# Reshaping a minibinder against SarZ

A glutamate on one helix of SarZ, an HTH-type transcriptional regulator from Bacillales, offered the starting binder a little of everything: a charge to pair with, oxygens to hydrogen-bond to and a side chain for aromatic rings to lean on.

Target sequence: MTTLDDQLCFLLYVSSKEVIKEYTSRLKAYDLTYTGYITLLAIPLDESISIKDLGKKLFLDSGTLTPLMKKLEAQGYVSRERSQEDERVLCVTLTAAGLQLREQLQCVSEDVFAASGMDVTQAQSLHTILQQFVHALEQRPK

Starting minibinder, 92 residues: SLSIEEMRRIGKRKYEISKRLAKLLEELLERIEEDTPEVQRARFYYRVAASFVKFVEKYGEEGYALAFILGIMPPSDREIRFLEDFIRRYSQ

In silico complex, binder last:
């Protein structure tokens, strides 16, 4: 019998996979991956964001973000444009279709929460701990 | 990086504002026949506010912070100002 089930790293790994699986099953109706979903949430509703800043918000590098942006643009949900202030800066905005989709997607997170079996107190406690942990990882030197 | 308590405080304030705005906009938008970009934007922001109100009312006081945790976006201050100005202009 292995003690792997008690290790924190494995609990984090399984938790992430199972939550993303719950989102993925529901996002099929919208032809979206989990990463596509969080990307649409990270783009401001009525203004642009640079690709660089979007990558920072999502903890994604350009190698992952570039093909994702191309797919979302091809689907009609985002528009990529050079900044008027600095042509070297590529920015992203939500299209009208992207705005409508984001409104429709609001129910997904509530549905995943309902399926999780956590009550509100458990969700708040977990959020506090994970927020602190992610912040600590973000502050790592190097 | 908001604490749970900050989320509750902000969520409560945004809920009270959104509830008021949604009531006023529901009647006003029903009377407006034109479909300009400005009216389309007001309808969209109305739906954002109404969805947030509906979510909070489902969960009661627990809904204030839970909305942030689940990514159910309250209207931004900019969106609120837009809606308040829209109501003033279209109620005359």
């Amino acid at each position: 019998m292995t003690t792997l089930d008690d290790q924190l790293c494995f609990l984090l790994y399984v938790s992430s996979k199972e939550v993303i699986k719950e989102y993925t099953s529901r996002l099929k109706a919208y032809d979206l991956t989990y990463t596509g979903y969080i990307t649409l949430l990270a783009i401001p509703l009525d203004e642009s964001i640079s690709i660089k800043d979007l990558g920072k918000k999502l903890f994604l590098d350009s190698g992952t973000l570039t093909p994702l942006m191309k797919k979302l643009e091809a689907q009609g949900y985002v528009s990529r444009e050079r900044s008027q202030e600095d042509e070297r800066v590529l920015c992203v905005t939500l299209t009208a279709a992207g705005l409508q989709l984001r409104e429709q997607l609001q129910c997904v997170s509530e549905d995943v929460f309902a399926a999780s079996g956590m009550d509100v107190t458990q969700a708040q406690s977990l959020h506090t701990i994970l927020q602190q942990f992610v912040h600590a990882l973000e502050q790592r030197p190097k | 990086s908001l604490s749970i308590e900050e989320m509750r405080r902000i969520g409560k304030r945004k809920y009270e504002i959104s509830k008021r705005l949604a009531k006023l906009l529901e009647e006003l938008l029903e009377r407006i026949e034109e479909d300009t970009p400005e009216v389309q934007r007001a309808r969209f922001y109305y739906r954002v506010a109404a969805s947030f109100v509906k979510f909070v009312e489902k969960y009661g006081e627990e809904g204030y912070a839970l909305a942030f945790i689940l990514g159910i976006m309250p209207p931004s201050d900019r969106e609120i100002r837009f809606l308040e100005d829209f109501i003033r202009r279209y109620s005359q």

All structures and effects described here were computed, not measured in experiments. Each variant was built from and compared with the best design so far, called the reference, and only an improvement replaced it.

## I4→P/K58→D/E62→I

I4→P/K58→D/E62→I was predicted to diminish binding. Binder K58 had formed a salt bridge with that glutamate, target E110, while I4 and E62 had rested against target Q124 and V120, respectively. The variant could not be placed reliably, but aspartate may have repelled E110, and proline may have disturbed the binder's first helix.

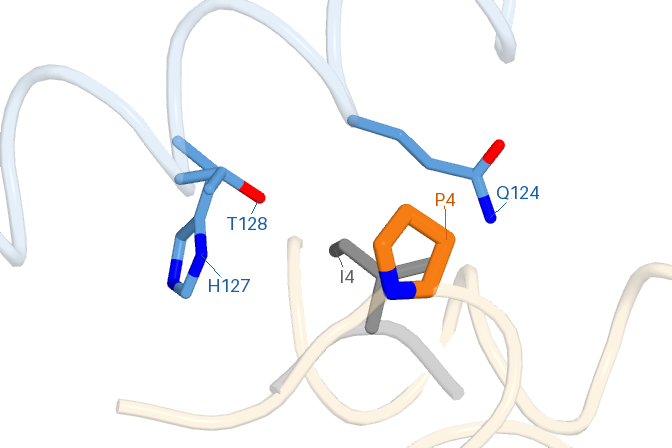
I4→P near target Q124, H127 and T128, with the old side chain gray, the new one orange and target residues blue. Here and below, any dashes link polar atoms that lie close in one sampled model; a bond that most other predictions lack is treated as absent in the text.

## I4→T/R47→T/I69→L

Predicted binding diminished with I4→T/R47→T/I69→L. Binder R47, on helix 2, had paired with target E103, and I69, on helix 3, had lain against target Q124 and H127. Losing the salt bridge was a plausible cause, though no trustworthy arrangement emerged to check this.

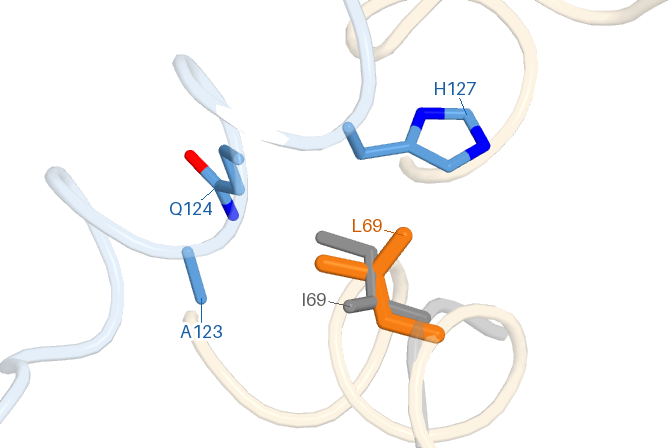
I69→L beside target A123, Q124 and H127.

## I4→Q/M7→N/E79→F

I4→Q/M7→N/E79→F left predicted binding about the same. Q4 stayed against target Q124 and added a hydrogen bond to target T128, while F79 shed a negative charge near target D46 and met target L45. Losses may have offset these gains: N7 gave up a faint contact with target H127, and binder L2 lost its backbone hydrogen bond to target Q131.

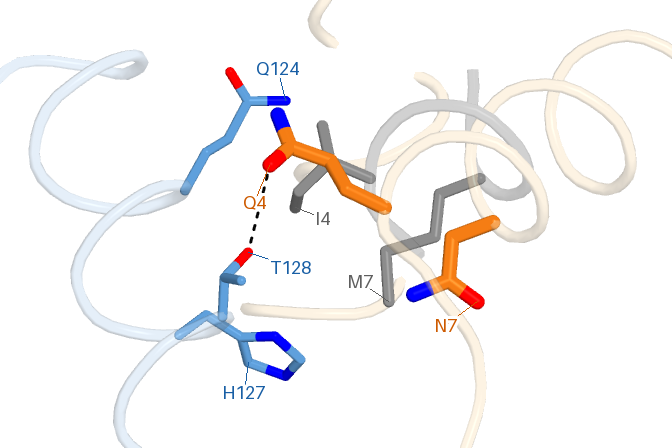
I4→Q/M7→N with target Q124, H127 and T128.

## L2→F/R41→K/F44→Y

Modelled binding held steady with L2→F/R41→K/F44→Y. F2 kept the bond to target Q131, as suits a backbone interaction, and neither residue at binder position 41 engaged the target consistently. Y44 remained against target L99 but left target L45, at no apparent net cost.

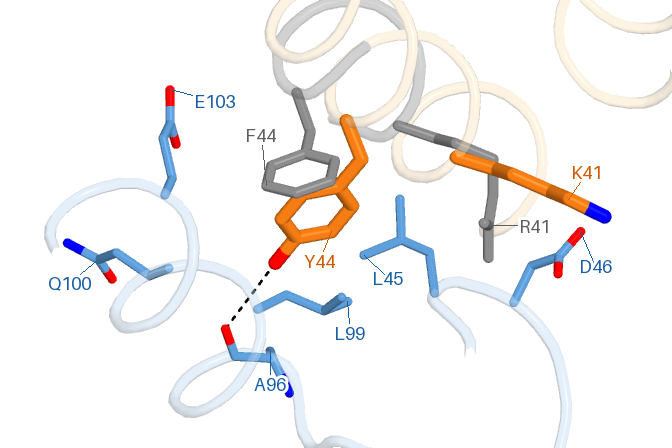
R41→K/F44→Y near target L45, D46, L99 and E103.

## I4→S/R47→Y

The pair I4→S/R47→Y was predicted to diminish binding. Serine offered less surface to target Q124, and tyrosine could not replace arginine's charge opposite target E103. Either could have mattered, and the binder's placement was too uncertain to say more.

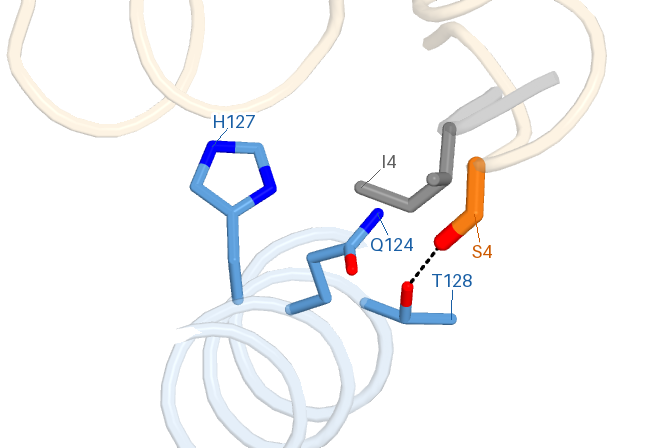
I4→S beside target Q124, H127 and T128.

## R41→N/F44→L/Y45→I

R41→N/F44→L/Y45→I, all on helix 2, made little difference to predicted binding. N41 found no lasting partner, L44 kept target L99 but lost target L45, and I45 gave up the tyrosine's hydrogen bond to target D46. That bond therefore seemed dispensable.

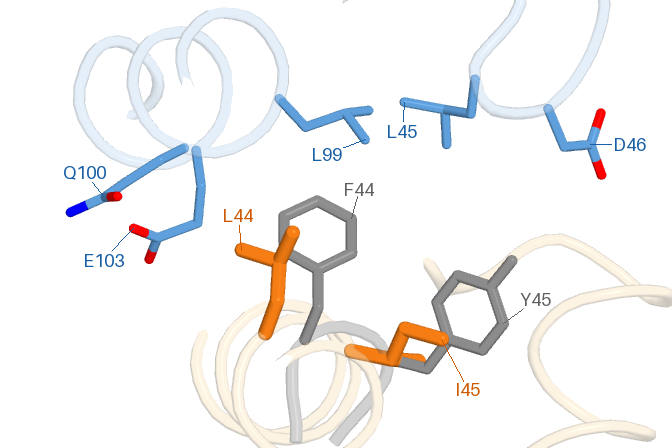
F44→L/Y45→I near target L45, D46 and L99.

## I4→V/Y59→S/L70→E

I4→V/Y59→S/L70→E was predicted to diminish binding sharply. Binder Y59 had both covered and hydrogen-bonded to target E110, and L70 had pressed against target F113. No dependable complex emerged, but a likely explanation was the loss of the tyrosine ring together with a new negative charge beside a hydrophobic residue and another acid.

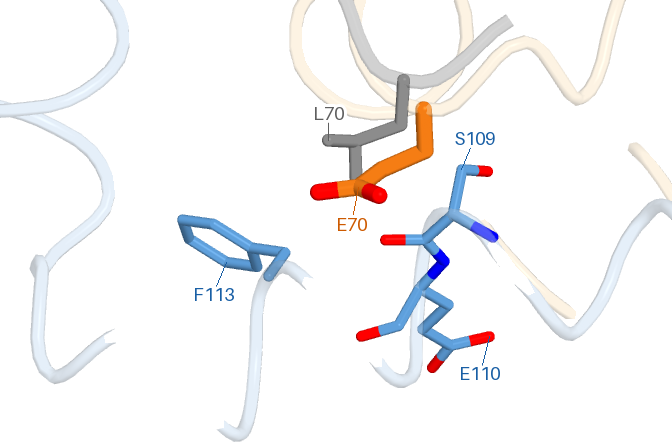
L70→E overlaid on the earlier design's pose, with target S109, E110 and F113.

## I69→M/E79→T

I69→M/E79→T was predicted to boost binding and became the reference. Flexible M69 reached target A123 as well as Q124 and H127. On helix 4, T79 replaced a like-charge encounter with a hydrogen bond to target D46, which binder S76 now also bonded. These gains apparently outweighed the contacts that binder Y45, L66 and I72 lost with target D46, V120 and Q106, respectively.

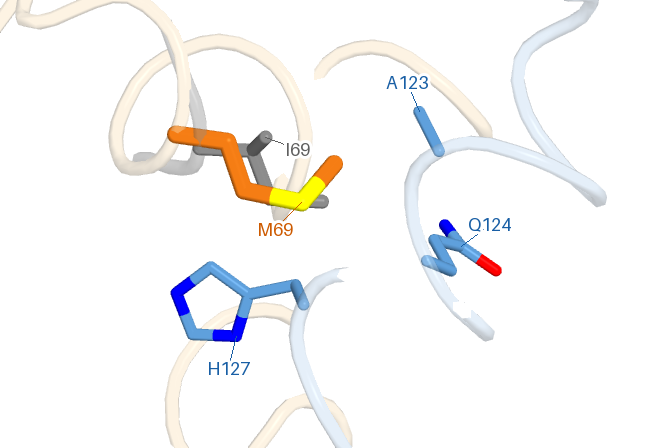
I69→M against target A123, Q124 and H127.

## M73→N

On its own, M73→N left predicted binding essentially unchanged. Neither side chain at this loop position held a consistent target contact, and binder V48 slipped away from target L45 without evident penalty.

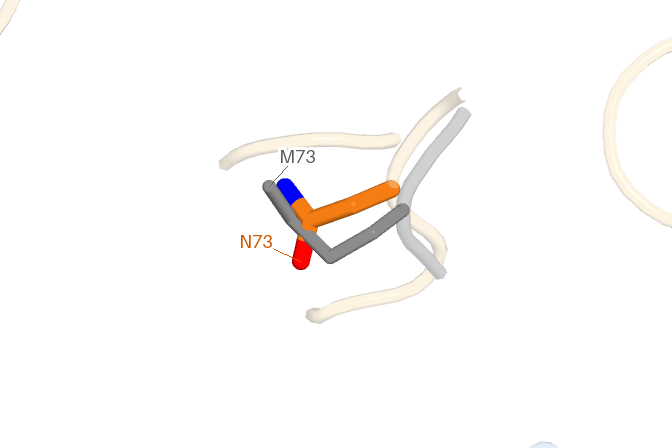
M73→N, with no target residue close enough to draw.

## L2→Q/M7→F

With L2→Q/M7→F, computed binding diminished. Q2 preserved the backbone bond to target Q131, and F7 only grazed target H127, as methionine had. Binder V48 left target L45, but that had been harmless before, so the contacts did not explain the decline.

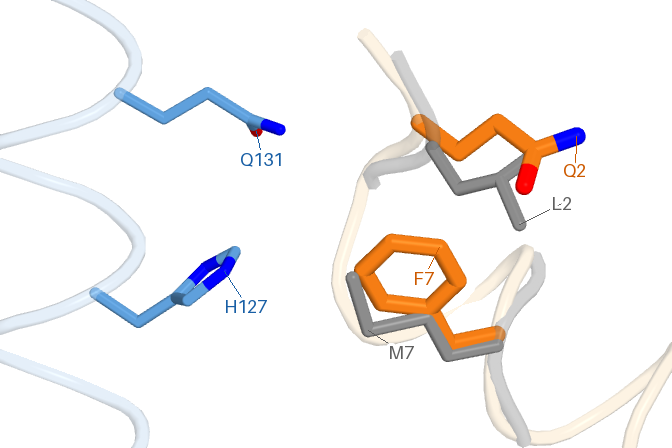
L2→Q/M7→F near target H127 and Q131.

## L2→Y/Y45→F/M73→N

L2→Y/Y45→F/M73→N was predicted to boost binding greatly, and all three substitutions entered the reference. Binder Y45 had by now been resting on target D46 without a hydrogen bond. F45 kept that contact and added target L45, plausibly a good match for its less polar ring.

Y2 retained the backbone bond to target Q131, and N73 had no regular partner. Elsewhere, binder M7 settled against target H127 and V48 left target L45. No single substitution could be credited, although M73→N alone had done little.

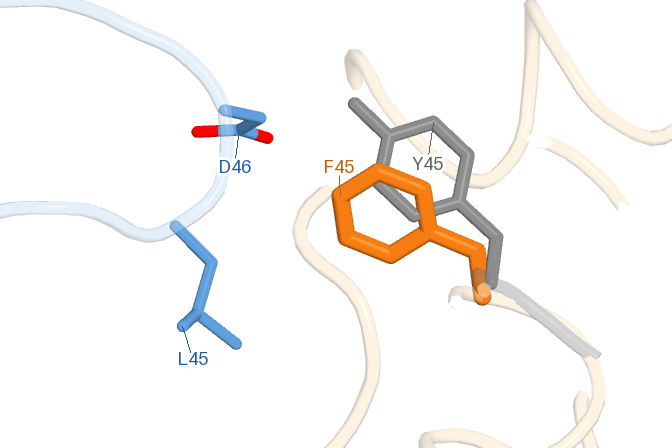
Y45→F beside target L45 and D46.

## M69→I

The reversion M69→I scarcely moved predicted binding. Isoleucine lost target A123 and binder M7 lost target H127, while binder L66 regained target V120. This suggested that E79→T had mattered more in the earlier pair, though it was never tried alone.

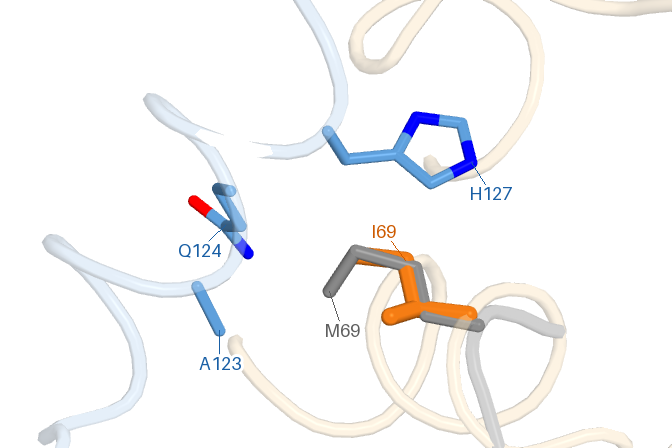
M69→I with target A123, Q124 and H127.

## E62→D

E62→D was neutral for predicted binding. The shorter acid on helix 3 still reached target V120, so the extra length seemed unnecessary.

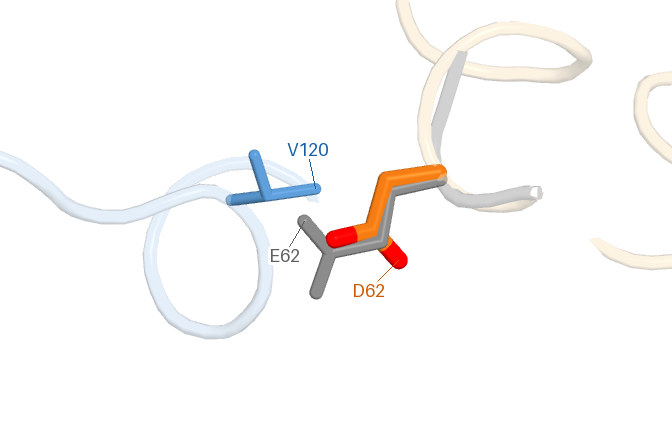
E62→D next to target V120.

## P74→I

A boost in predicted binding followed P74→I, which joined the reference. Neither residue at this loop position steadily touched the target, so replacing the rigid proline may have let the binder settle differently. Binder F44, V48 and L70 gained contacts with target E103, L45 and E110, respectively. Meanwhile, F44 left target L45, M7 left target H127, and R47 kept only its salt bridge to target E103.

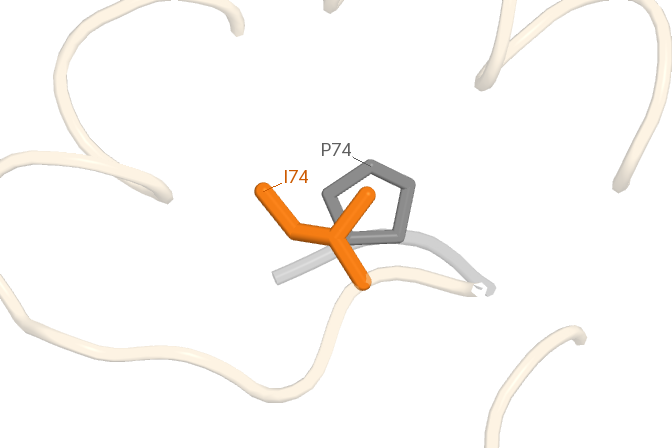
P74→I, with no target residue near enough to show.

## E62→S

Predicted binding stayed level with E62→S. Even small, uncharged serine maintained the contact with target V120, implying that this position did not need a charge either.

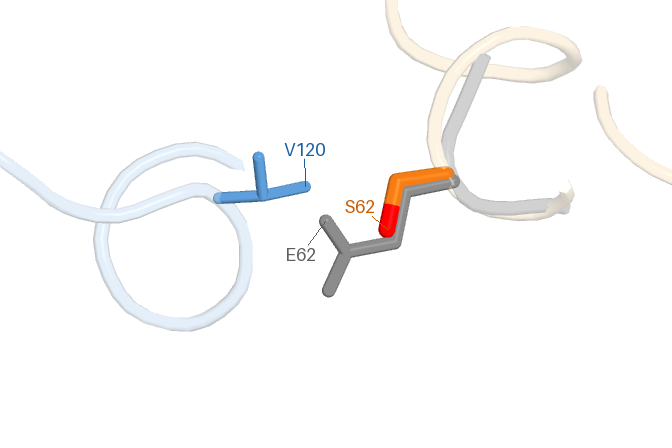
E62→S next to target V120.

## R41→K/F44→H/I72→F

R41→K/F44→H/I72→F was predicted to diminish binding. In the reference, R41 now hydrogen-bonded to the backbone of target D46, a bond that lysine lost. H44 kept target L99 but lost target E103, and F72 stayed on target Q106. The losses apparently outweighed new hydrogen bonds from binder S51 and N73 to Q106.

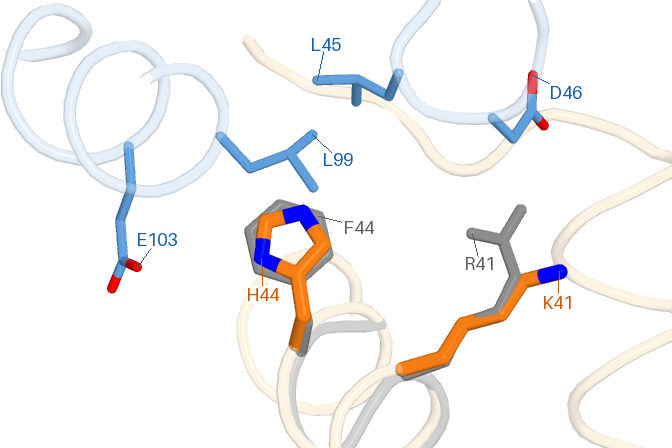
R41→K/F44→H near target L45, D46, L99 and E103.

## F45→L

The single substitution F45→L diminished predicted binding. The binder's phenylalanine had spanned target L45 and D46, whereas leucine held neither, and binder M7's return to target H127 did not compensate. Hydrophobicity without the ring's reach seemed insufficient here, although isoleucine had been tolerated among other substitutions in the starting design.

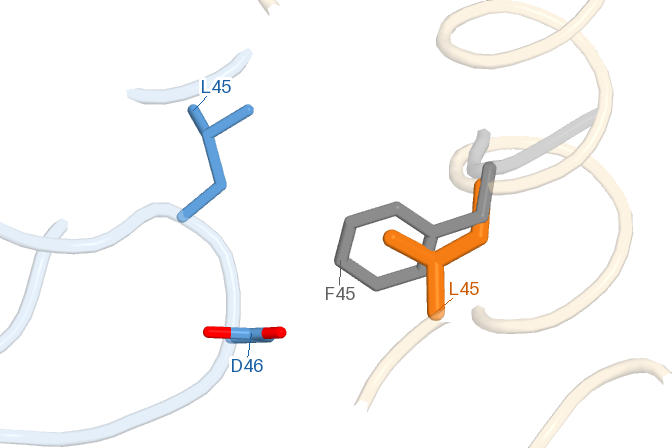
Binder F45→L beside target L45 and D46.

## L2→Y/Y45→F/I69→M/M73→N/P74→I/E79→T

The best design overall carried these six substitutions. Together they were predicted to boost binding greatly over the start, with a confidently modelled interface.

Final sequence: SYSIEEMRRIGKRKYEISKRLAKLLEELLERIEEDTPEVQRARFFYRVAASFVKFVEKYGEEGYALAFMLGINIPSDRTIRFLEDFIRRYSQ

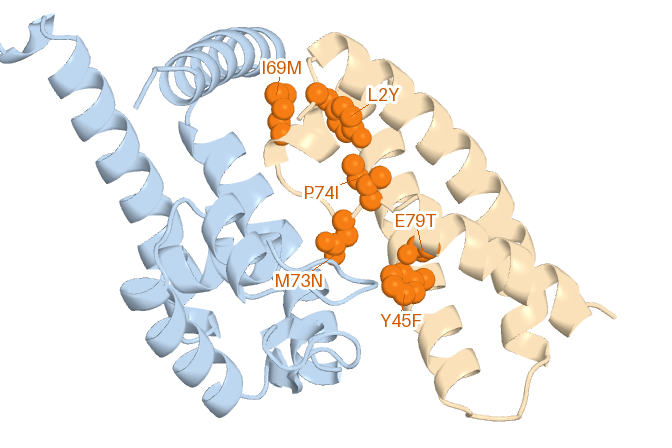
The whole final complex, with the target pale blue, the binder pale orange and side chains that differ from the start as orange spheres.

## What SarZ wanted from a binder

The predictions favored positive charges opposite the target's helical glutamates, with binder R47 at E103 and K58 at E110. They also favored keeping binder rings F55 and Y59 around E110, and hydrophobic L66 and L70 against target F113. Every variant that replaced R47, K58, Y59 or L70 diminished predicted binding, though each also altered I4 and none isolated a cause.

At the target's L45–D46–E47 loop, the preferred binder placed phenylalanine at position 45, small hydrogen-bonding residues at 76 and 79, and arginines at 41 and 78. Nearby, binder F44 covered target L99 and E103. Isoleucine was favored over proline at binder position 74, probably indirectly. Its neighbor N73, uncommitted when introduced, hydrogen-bonded to target R102 and Q106 in the final model.

There was more freedom at binder position 62, which accepted glutamate, aspartate or serine, and at 69, where methionine or isoleucine served. The predictions argued against shrinking F45, removing the salt bridges or pointing new acids toward target E110 and F113.